# Side-chain replacements in a nanobody designed against ClpS

The target was the cyanobacterial ATP-dependent Clp protease adapter protein ClpS: MSTQVINKPDTKSNTKRRHDPGYKVLLHNDSYNTMEYVVQVLMETVSLSEPQAVSVMMETHQTGVGLVTTCALEHAEFYCESLKSRGLTSTIEPAE

The starting nanobody, numbered sequentially along its chain, was: QVQLQESGGGLVQAGGSLRLSCAVSGSISSLDGVGWYRQAPGKQREFVASILNSGLTLYRDSVKGRFTISRDNAKNTVYLQMNSLKPEDTAVYYCNAWRLVGSSTRDAEEYWGQGTQVTVSS

Predicted starting complex, target first:
Amino acid sequence: MSTQVINKPDTKSNTKRRHDPGYKVLLHNDSYNTMEYVVQVLMETVSLSEPQAVSVMMETHQTGVGLVTTCALEHAEFYCESLKSRGLTSTIEPAE
Amino acid sequence: QVQLQESGGGLVQAGGSLRLSCAVSGSISSLDGVGWYRQAPGKQREFVASILNSGLTLYRDSVKGRFTISRDNAKNTVYLQMNSLKPEDTAVYYCNAWRLVGSSTRDAEEYWGQGTQVTVSS
Repeated sequence: MSTQVINKPDTKSNTKRRHDPGYKVLLHNDSYNTMEYVVQVLMETVSLSEPQAVSVMMETHQTGVGLVTTCALEHAEFYCESLKSRGLTSTIEPAE
Repeated sequence: QVQLQESGGGLVQAGGSLRLSCAVSGSISSLDGVGWYRQAPGKQREFVASILNSGLTLYRDSVKGRFTISRDNAKNTVYLQMNSLKPEDTAVYYCNAWRLVGSSTRDAEEYWGQGTQVTVSS
């Protein structure tokens, strides 16, 4: 019996979209990763600038959740999985 | 506004040491971070180390254990002690300072020095 997984091309991609609110990539506070490590991972994995990475780390520490970036779904999924693979807690949600 | 003046660069043999200084005009405590970036010819500028207002220090992995950043608030100066220097550390080193604008914004006011050359001979 064939176990073929059907991979559809992304035919709904629209390079002419006027407004795409995208998806938020969120970082959640944890008690075991150092602030330095969080900043390092954000700079390396999401290519945030140092001020951006520090801002996200501080927001996450102070409020429990920080906004890492907002981007298209495929990129948001990639970033979220990459952050999780580095030991951080991350989720995504629609920006609107 | 904030002005940054680097000093301490020069030529040194591999395995040697240098200490860079960044003098900050005005109060260093009004800044959220002060640190160092470097740029070798034909390469993009890269983060080296920084010290935050809180005292937290950040390092690029390739310099951890060899470089130490420190701050003297009374002198409004940040130092980068560079030990065990390697030829790949050869670059122009720039002092960078920044302050976040707004409570949740990703915007920062950034300030840059003119750079100081560090050359490590093999």

All structures and effects on binding reported here came from computation, not experiment.

## CDR3 and the surface around target Pro51

Trial 1 changed binder Tyr59 to Asn and Ala108 to Leu. Tyr59, in CDR2, had grazed target Glu36, while Ala108, in CDR3, had rested on Pro51. Against ClpS, the variant was predicted to perform far worse than the parent sequence, which was kept. It could not be placed reliably on the target. Leucine may have been too large for the space beside Pro51, although neither replacement was tested alone.

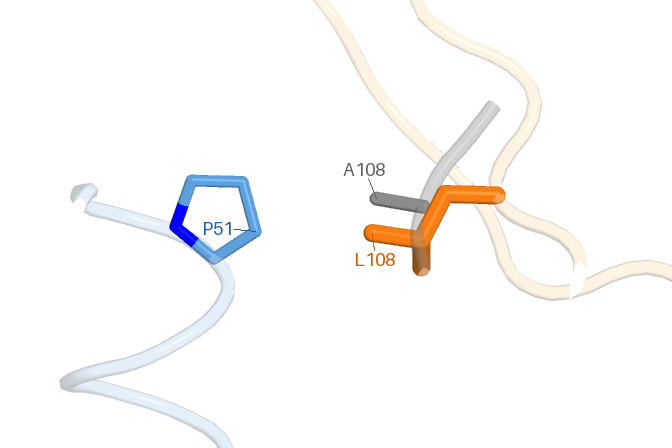
Ala108 to Leu near target Pro51, overlaid on the parent pose, with the old side chain gray, the new one orange and target residues blue. Dashes in these pictures mark polar contacts in a single prediction; a bond that most other predictions lack is treated as absent in the text.

Trial 2 changed two CDR3 residues: Leu100 to Ile and Ser103 to Gly. Leu100 had packed against target Pro51, whereas Ser103 had no lasting contact. Computed binding was greatly hurt, and the parent stayed. No dependable complex emerged. Isoleucine branches closer to the backbone and may have fitted poorly, or glycine may have loosened the loop.

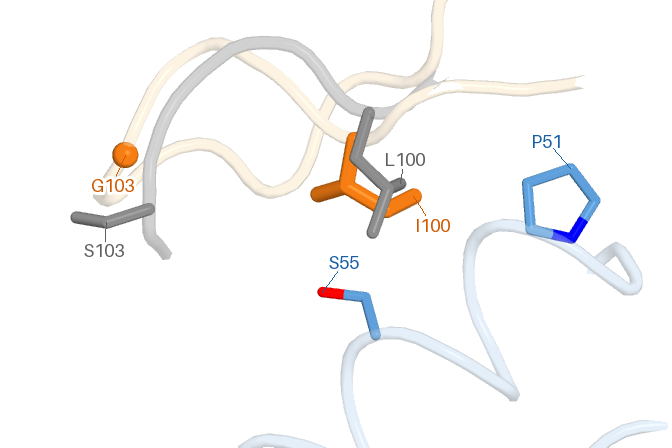
Leu100 to Ile and Ser103 to Gly, with target Pro51 and Ser55.

Trial 3 changed Trp98 to Asn and Arg106 to Trp, also in CDR3. Trp98 had lain against target Glu50, Pro51 and Val54. Arg106 had leaned on Gln52 and hydrogen-bonded to the backbone of Leu67 and Val68. The predicted verdict was strongly unfavorable, and both were discarded. The pose was uncertain, plausibly because a small, polar asparagine could not cover the surface that the indole ring had.

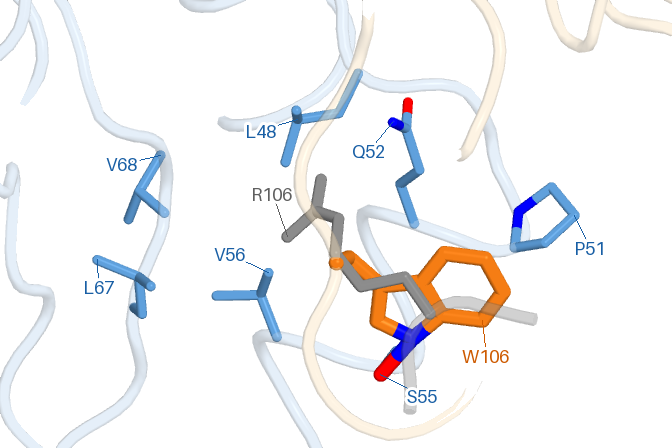
Arg106 to Trp, with target residues including Gln52, Leu67 and Val68.

## CDR2 and the target helices

Trial 4 changed Leu52 to Ile and Leu56 to Ile in CDR2, where the leucines had touched target Val54 and Met35, respectively. Of parent and variant, the better predicted binder was by far the parent, which was retained. No convincing arrangement was found. Because both replacements preserved size and hydrophobicity, side-chain shape or backbone preference probably mattered.

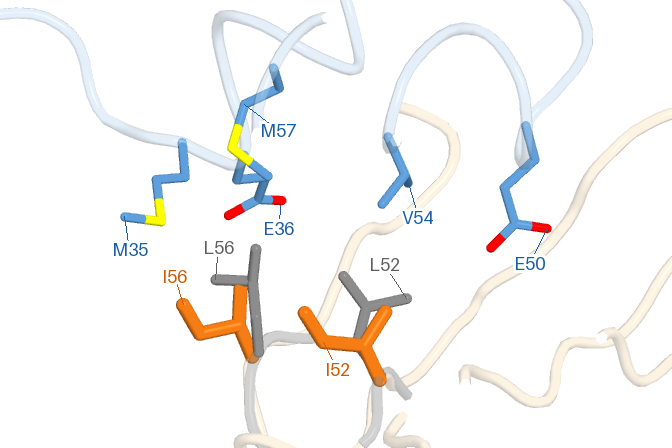
Leu52 to Ile and Leu56 to Ile, overlaid on the parent pose near target Met35 and Val54.

Trial 5 changed Ser50 to Ala in CDR2 and Arg106 to His in CDR3. Ser50 had hydrogen-bonded to target Glu50, and Arg106 had reached Gln52, Leu67 and Val68. With these replacements introduced, predicted affinity fell sharply, and the parent stood. The new contacts could not be determined. Alanine has no hydroxyl to offer the Glu50 carboxylate, a possible cause that could not be separated from the histidine's effect.

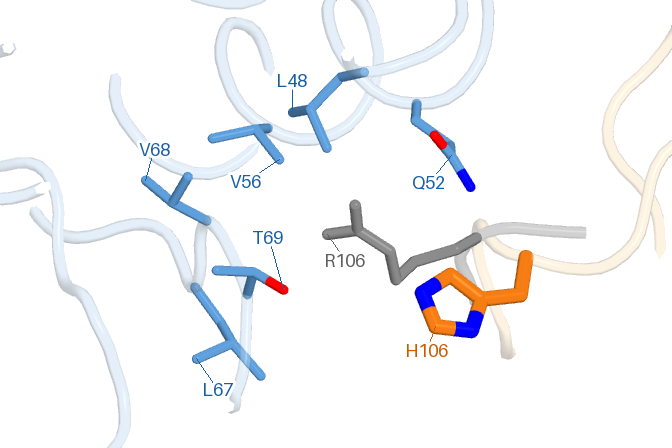
Arg106 to His, overlaid on the parent pose near target Gln52, Leu67 and Val68.

Trial 6 changed Ser50 to Pro and Leu58 to Ile. The serine had bonded to target Glu50, and Leu58, also in CDR2, had packed against Glu36 and Val39. The change seemed to hurt modelled binding badly and was dropped. The variant lacked a trustworthy pose. Proline removed the hydroxyl and may also have distorted the strand, while isoleucine altered the shape presented to Val39.

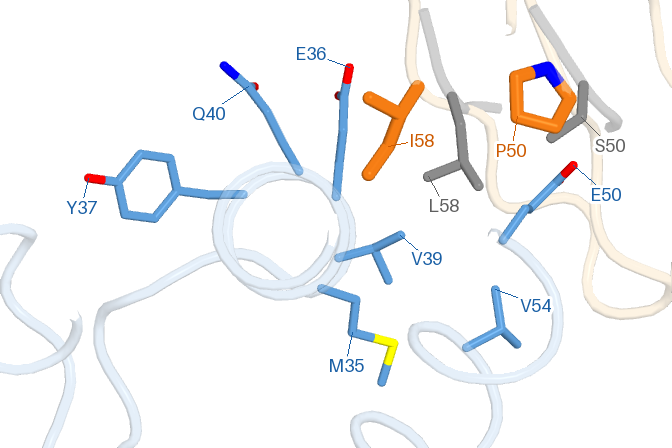
Ser50 to Pro and Leu58 to Ile, overlaid on the parent pose near target Glu36, Val39 and Glu50.

Trial 7 changed Ser50 to Ala and Tyr59 to Met, at the hydrogen bond to target Glu50 and the marginal contact with Glu36. The variant was predicted to perform far worse against ClpS than the parent, which remained in place. Its position on the target was unresolved. A further loss without the serine hydroxyl suggested that this group mattered, though methionine could have contributed.

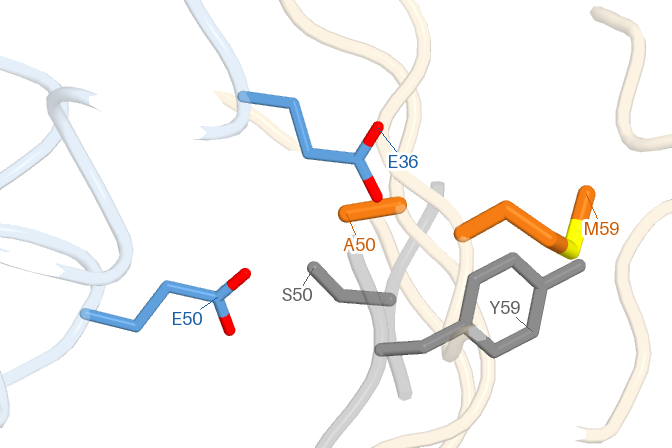
Ser50 to Ala and Tyr59 to Met, with target Glu36 and Glu50.

## Paired positions in CDR2 and CDR3

Trial 8 changed Thr57 to Ser in CDR2 and Leu100 to Phe in CDR3. Thr57 had only brushed target Glu36, while Leu100 had sat against Pro51. The pair severely hurt computed binding and was not adopted. No reliable complex was obtained. As with isoleucine earlier, the rigid phenyl ring may have fitted position 100 less well than leucine.

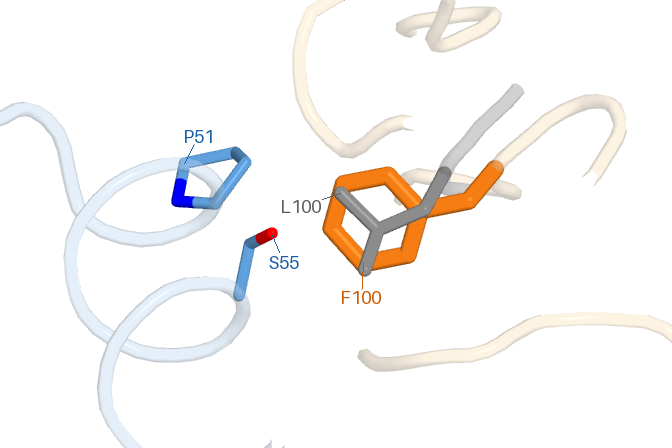
Leu100 to Phe, overlaid on the parent pose near target Pro51 and Ser55.

Trial 9 changed Thr105 to Met and Arg106 to Ile, both in CDR3. The backbone of Thr105 had hydrogen-bonded to target Ser55, and Arg106 had contacted Gln52, Leu67 and Val68. The predicted verdict on binding was very unfavorable, leaving the parent unchanged. The pose was too uncertain to explain the loss, although adjacent hydrophobic side chains might have reshaped the loop.

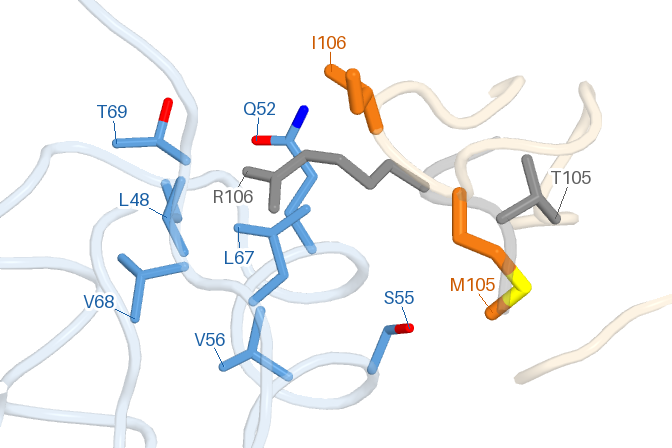
Thr105 to Met and Arg106 to Ile, with target residues including Gln52, Ser55 and Leu67.

Trial 10 changed Leu56 to Ser and, at the base of CDR3, Asn96 to Thr. Leu56 had packed against target Met35, and Asn96 had lightly touched Glu50. Of the two sequences, the parent was the much better predicted binder and was kept. The variant found no credible binding position. Serine was probably too short and polar to provide leucine's hydrophobic contact with methionine.

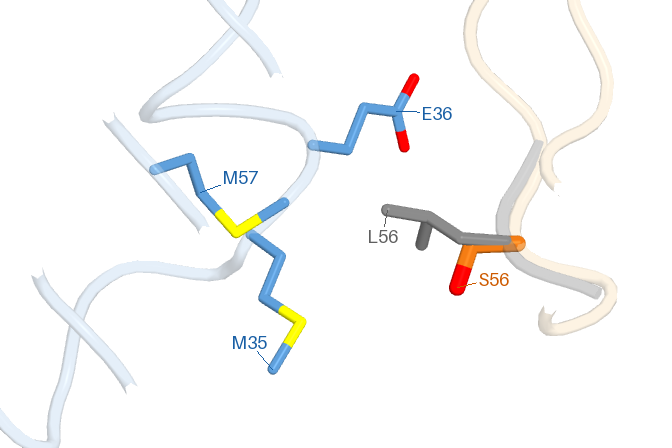
Leu56 to Ser, overlaid on the parent pose near target Met35, Glu36 and Met57.

Trial 11 changed Leu58 to Phe and Asn96 to Asp. Leu58 had lain against target Glu36 and Val39, with Asn96 at the edge of Glu50. With both introduced, modelled affinity dropped steeply, and neither was carried forward. The complex was poorly defined. Phenylalanine may have crowded the helix, and aspartate may have been repelled by Glu50.

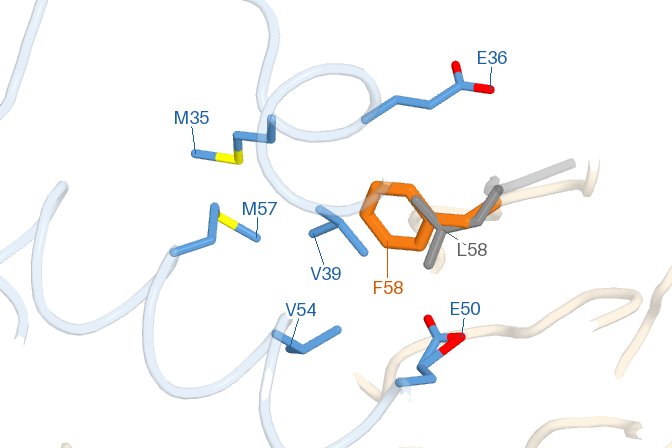
Leu58 to Phe, with target residues including Met35, Glu36 and Val39.

Trial 12 changed Ser50 to Leu and Asn96 to Val. Both had met target Glu50, the serine through a hydrogen bond and the asparagine only faintly. The change appeared to do great harm to predicted binding, so the parent stayed. No dependable pose resulted. Surrounding a carboxylate with nonpolar groups is generally costly, a reading consistent with the other Ser50 variants.

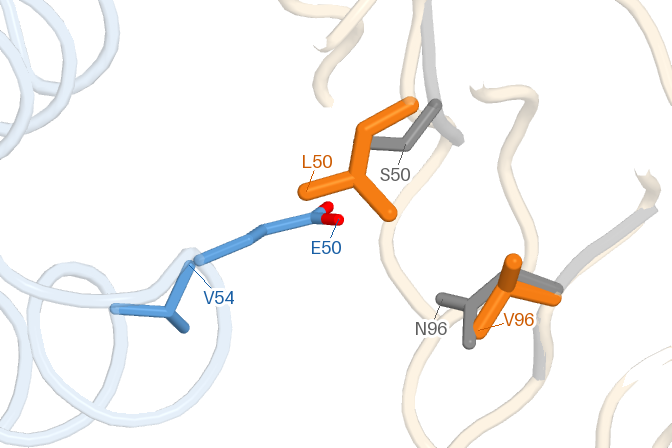
Ser50 to Leu and Asn96 to Val, overlaid on the parent pose near target Glu50 and Val54.

Trial 13 changed Leu52 to Ile and Arg106 to Pro. Leu52 had packed against target Val54, and Arg106 had engaged Gln52, Leu67 and Val68. The variant was computed to perform far worse than the parent and was set aside. Its contacts could not be established. Isoleucine at position 52 had now appeared in two heavy losses, hinting that it fitted Val54 poorly, but it was never tested alone.

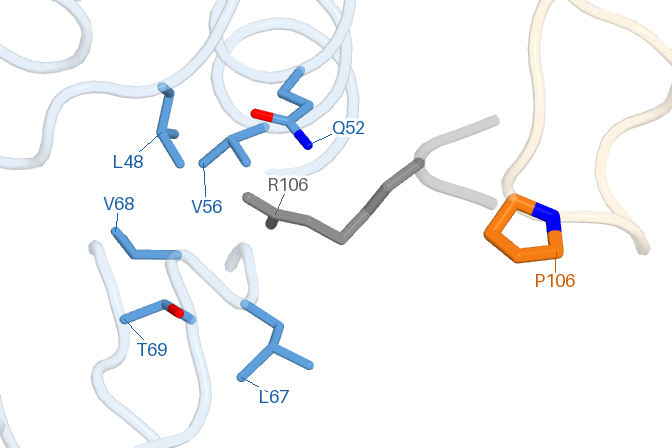
Arg106 to Pro, overlaid on the parent pose near target Gln52, Leu67 and Val68.

## CDR1 and the edges of the interface

Trial 14 changed Leu31 to Phe in CDR1 and Tyr59 to Arg in CDR2. Leu31 had no persistent target contact, and Tyr59 had skimmed target Glu36. The pair helped predicted binding, and the variant became the parent sequence. Phe31 also made no persistent contact, but the Arg59 backbone hydrogen-bonded to Glu36, and binder Trp98 gained a hydrogen bond to Glu50. A positive charge, which the earlier asparagine and methionine lacked, plausibly suited the acidic Glu36. An indirect effect of Phe31 could not be excluded.

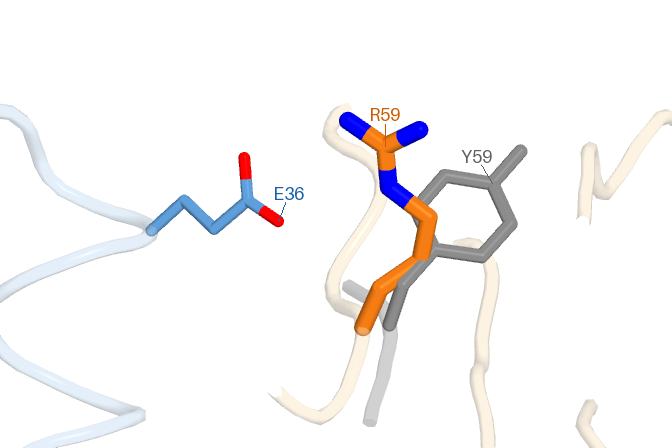
Tyr59 to Arg, with target Glu36.

Trial 15 changed Gly33 to Ala in CDR1 and Arg106 to Pro. Gly33 had made no stable contact. In the new parent, Arg106 had packed against target Ser55 and Val56, hydrogen-bonded to Ser55 and the Leu67 backbone, and formed a salt bridge with Glu59. The predicted verdict was favorable, and this variant became the parent. Ala33 just reached Glu50, while Pro106 retained only the packing on Ser55. The contacts did not explain the gain, although both replacements restrict the backbone and may have steadied the loops. The contrast with trial 13 suggested that the effect of Pro106 depended on the accompanying residues.

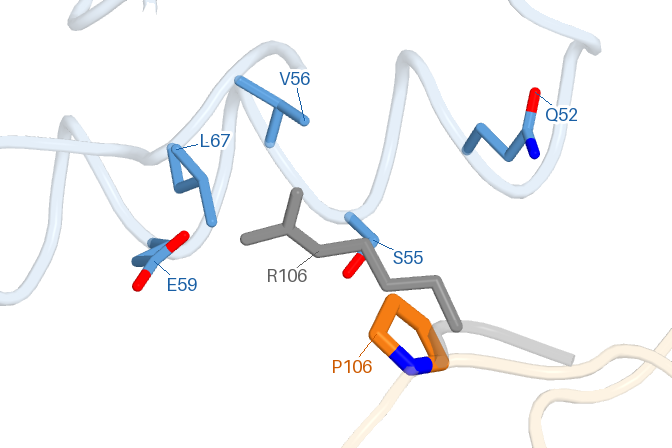
Arg106 to Pro, with target Gln52, Ser55, Val56, Glu59 and Leu67.

Trial 16 changed Thr57 to Ser and Thr105 to Gly. Thr57 had marginally touched target Glu36, and Thr105 no longer held a regular contact. Of parent and variant, neither was the clearly better predicted binder, so the parent was kept. Ser57 still grazed Glu36, Gly105 made no lasting contact, and binder Pro106 shifted from Ser55 to Gln52. Both threonine side chains therefore seemed to contribute little in this background.

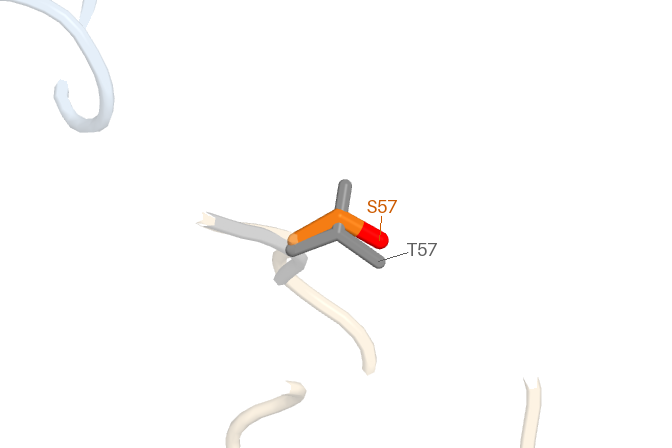
Thr57 to Ser, with no target residue close enough to be drawn.

## The interface as a whole

The best design came from trial 15 and carried Leu31 to Phe, Gly33 to Ala, Tyr59 to Arg and Arg106 to Pro. It was predicted to bind far better than the starting nanobody, through a confidently modelled interface.

Its sequence was: QVQLQESGGGLVQAGGSLRLSCAVSGSISSFDAVGWYRQAPGKQREFVASILNSGLTLRRDSVKGRFTISRDNAKNTVYLQMNSLKPEDTAVYYCNAWRLVGSSTPDAEEYWGQGTQVTVSS

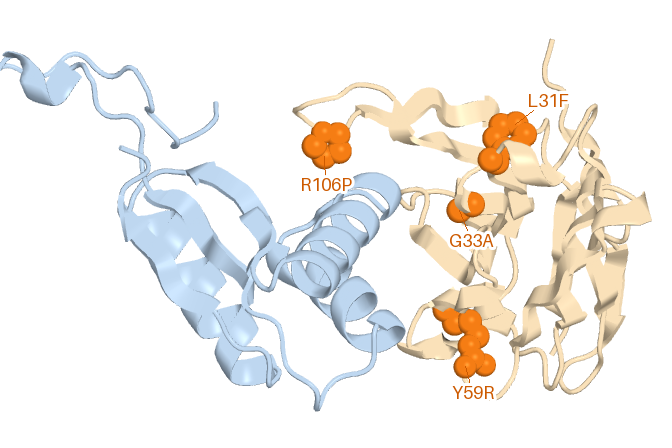
The final complex, with the target pale blue, the binder pale orange and side chains that differ from the start as orange spheres.

The predictions favored hydrogen-bond donors around target Glu50, supplied by binder Tyr37, Ser50 and Trp98. They also favored closely fitted nonpolar side chains along the target helices: binder Leu52 on Val54, Leu56 on Met35, Leu58 on Glu36 and Val39, Phe47 on Met43, and Trp98 and the small Ala108 on Pro51. At the acidic edge, basic residues suited the target, with binder Arg59 forming a salt bridge to Glu36 and Lys64 contacting Glu36 and Gln40. Position 106 did not need a positive charge, since proline packed against Ser55 in the best design.

The predictions argued against removing the Ser50 hydroxyl, shrinking Trp98, enlarging Ala108, putting acidic or nonpolar residues at position 96, or reshaping the leucines at 52, 56, 58 and 100, even to isoleucine. Because every trial paired two replacements, each of these cautions remained an inference.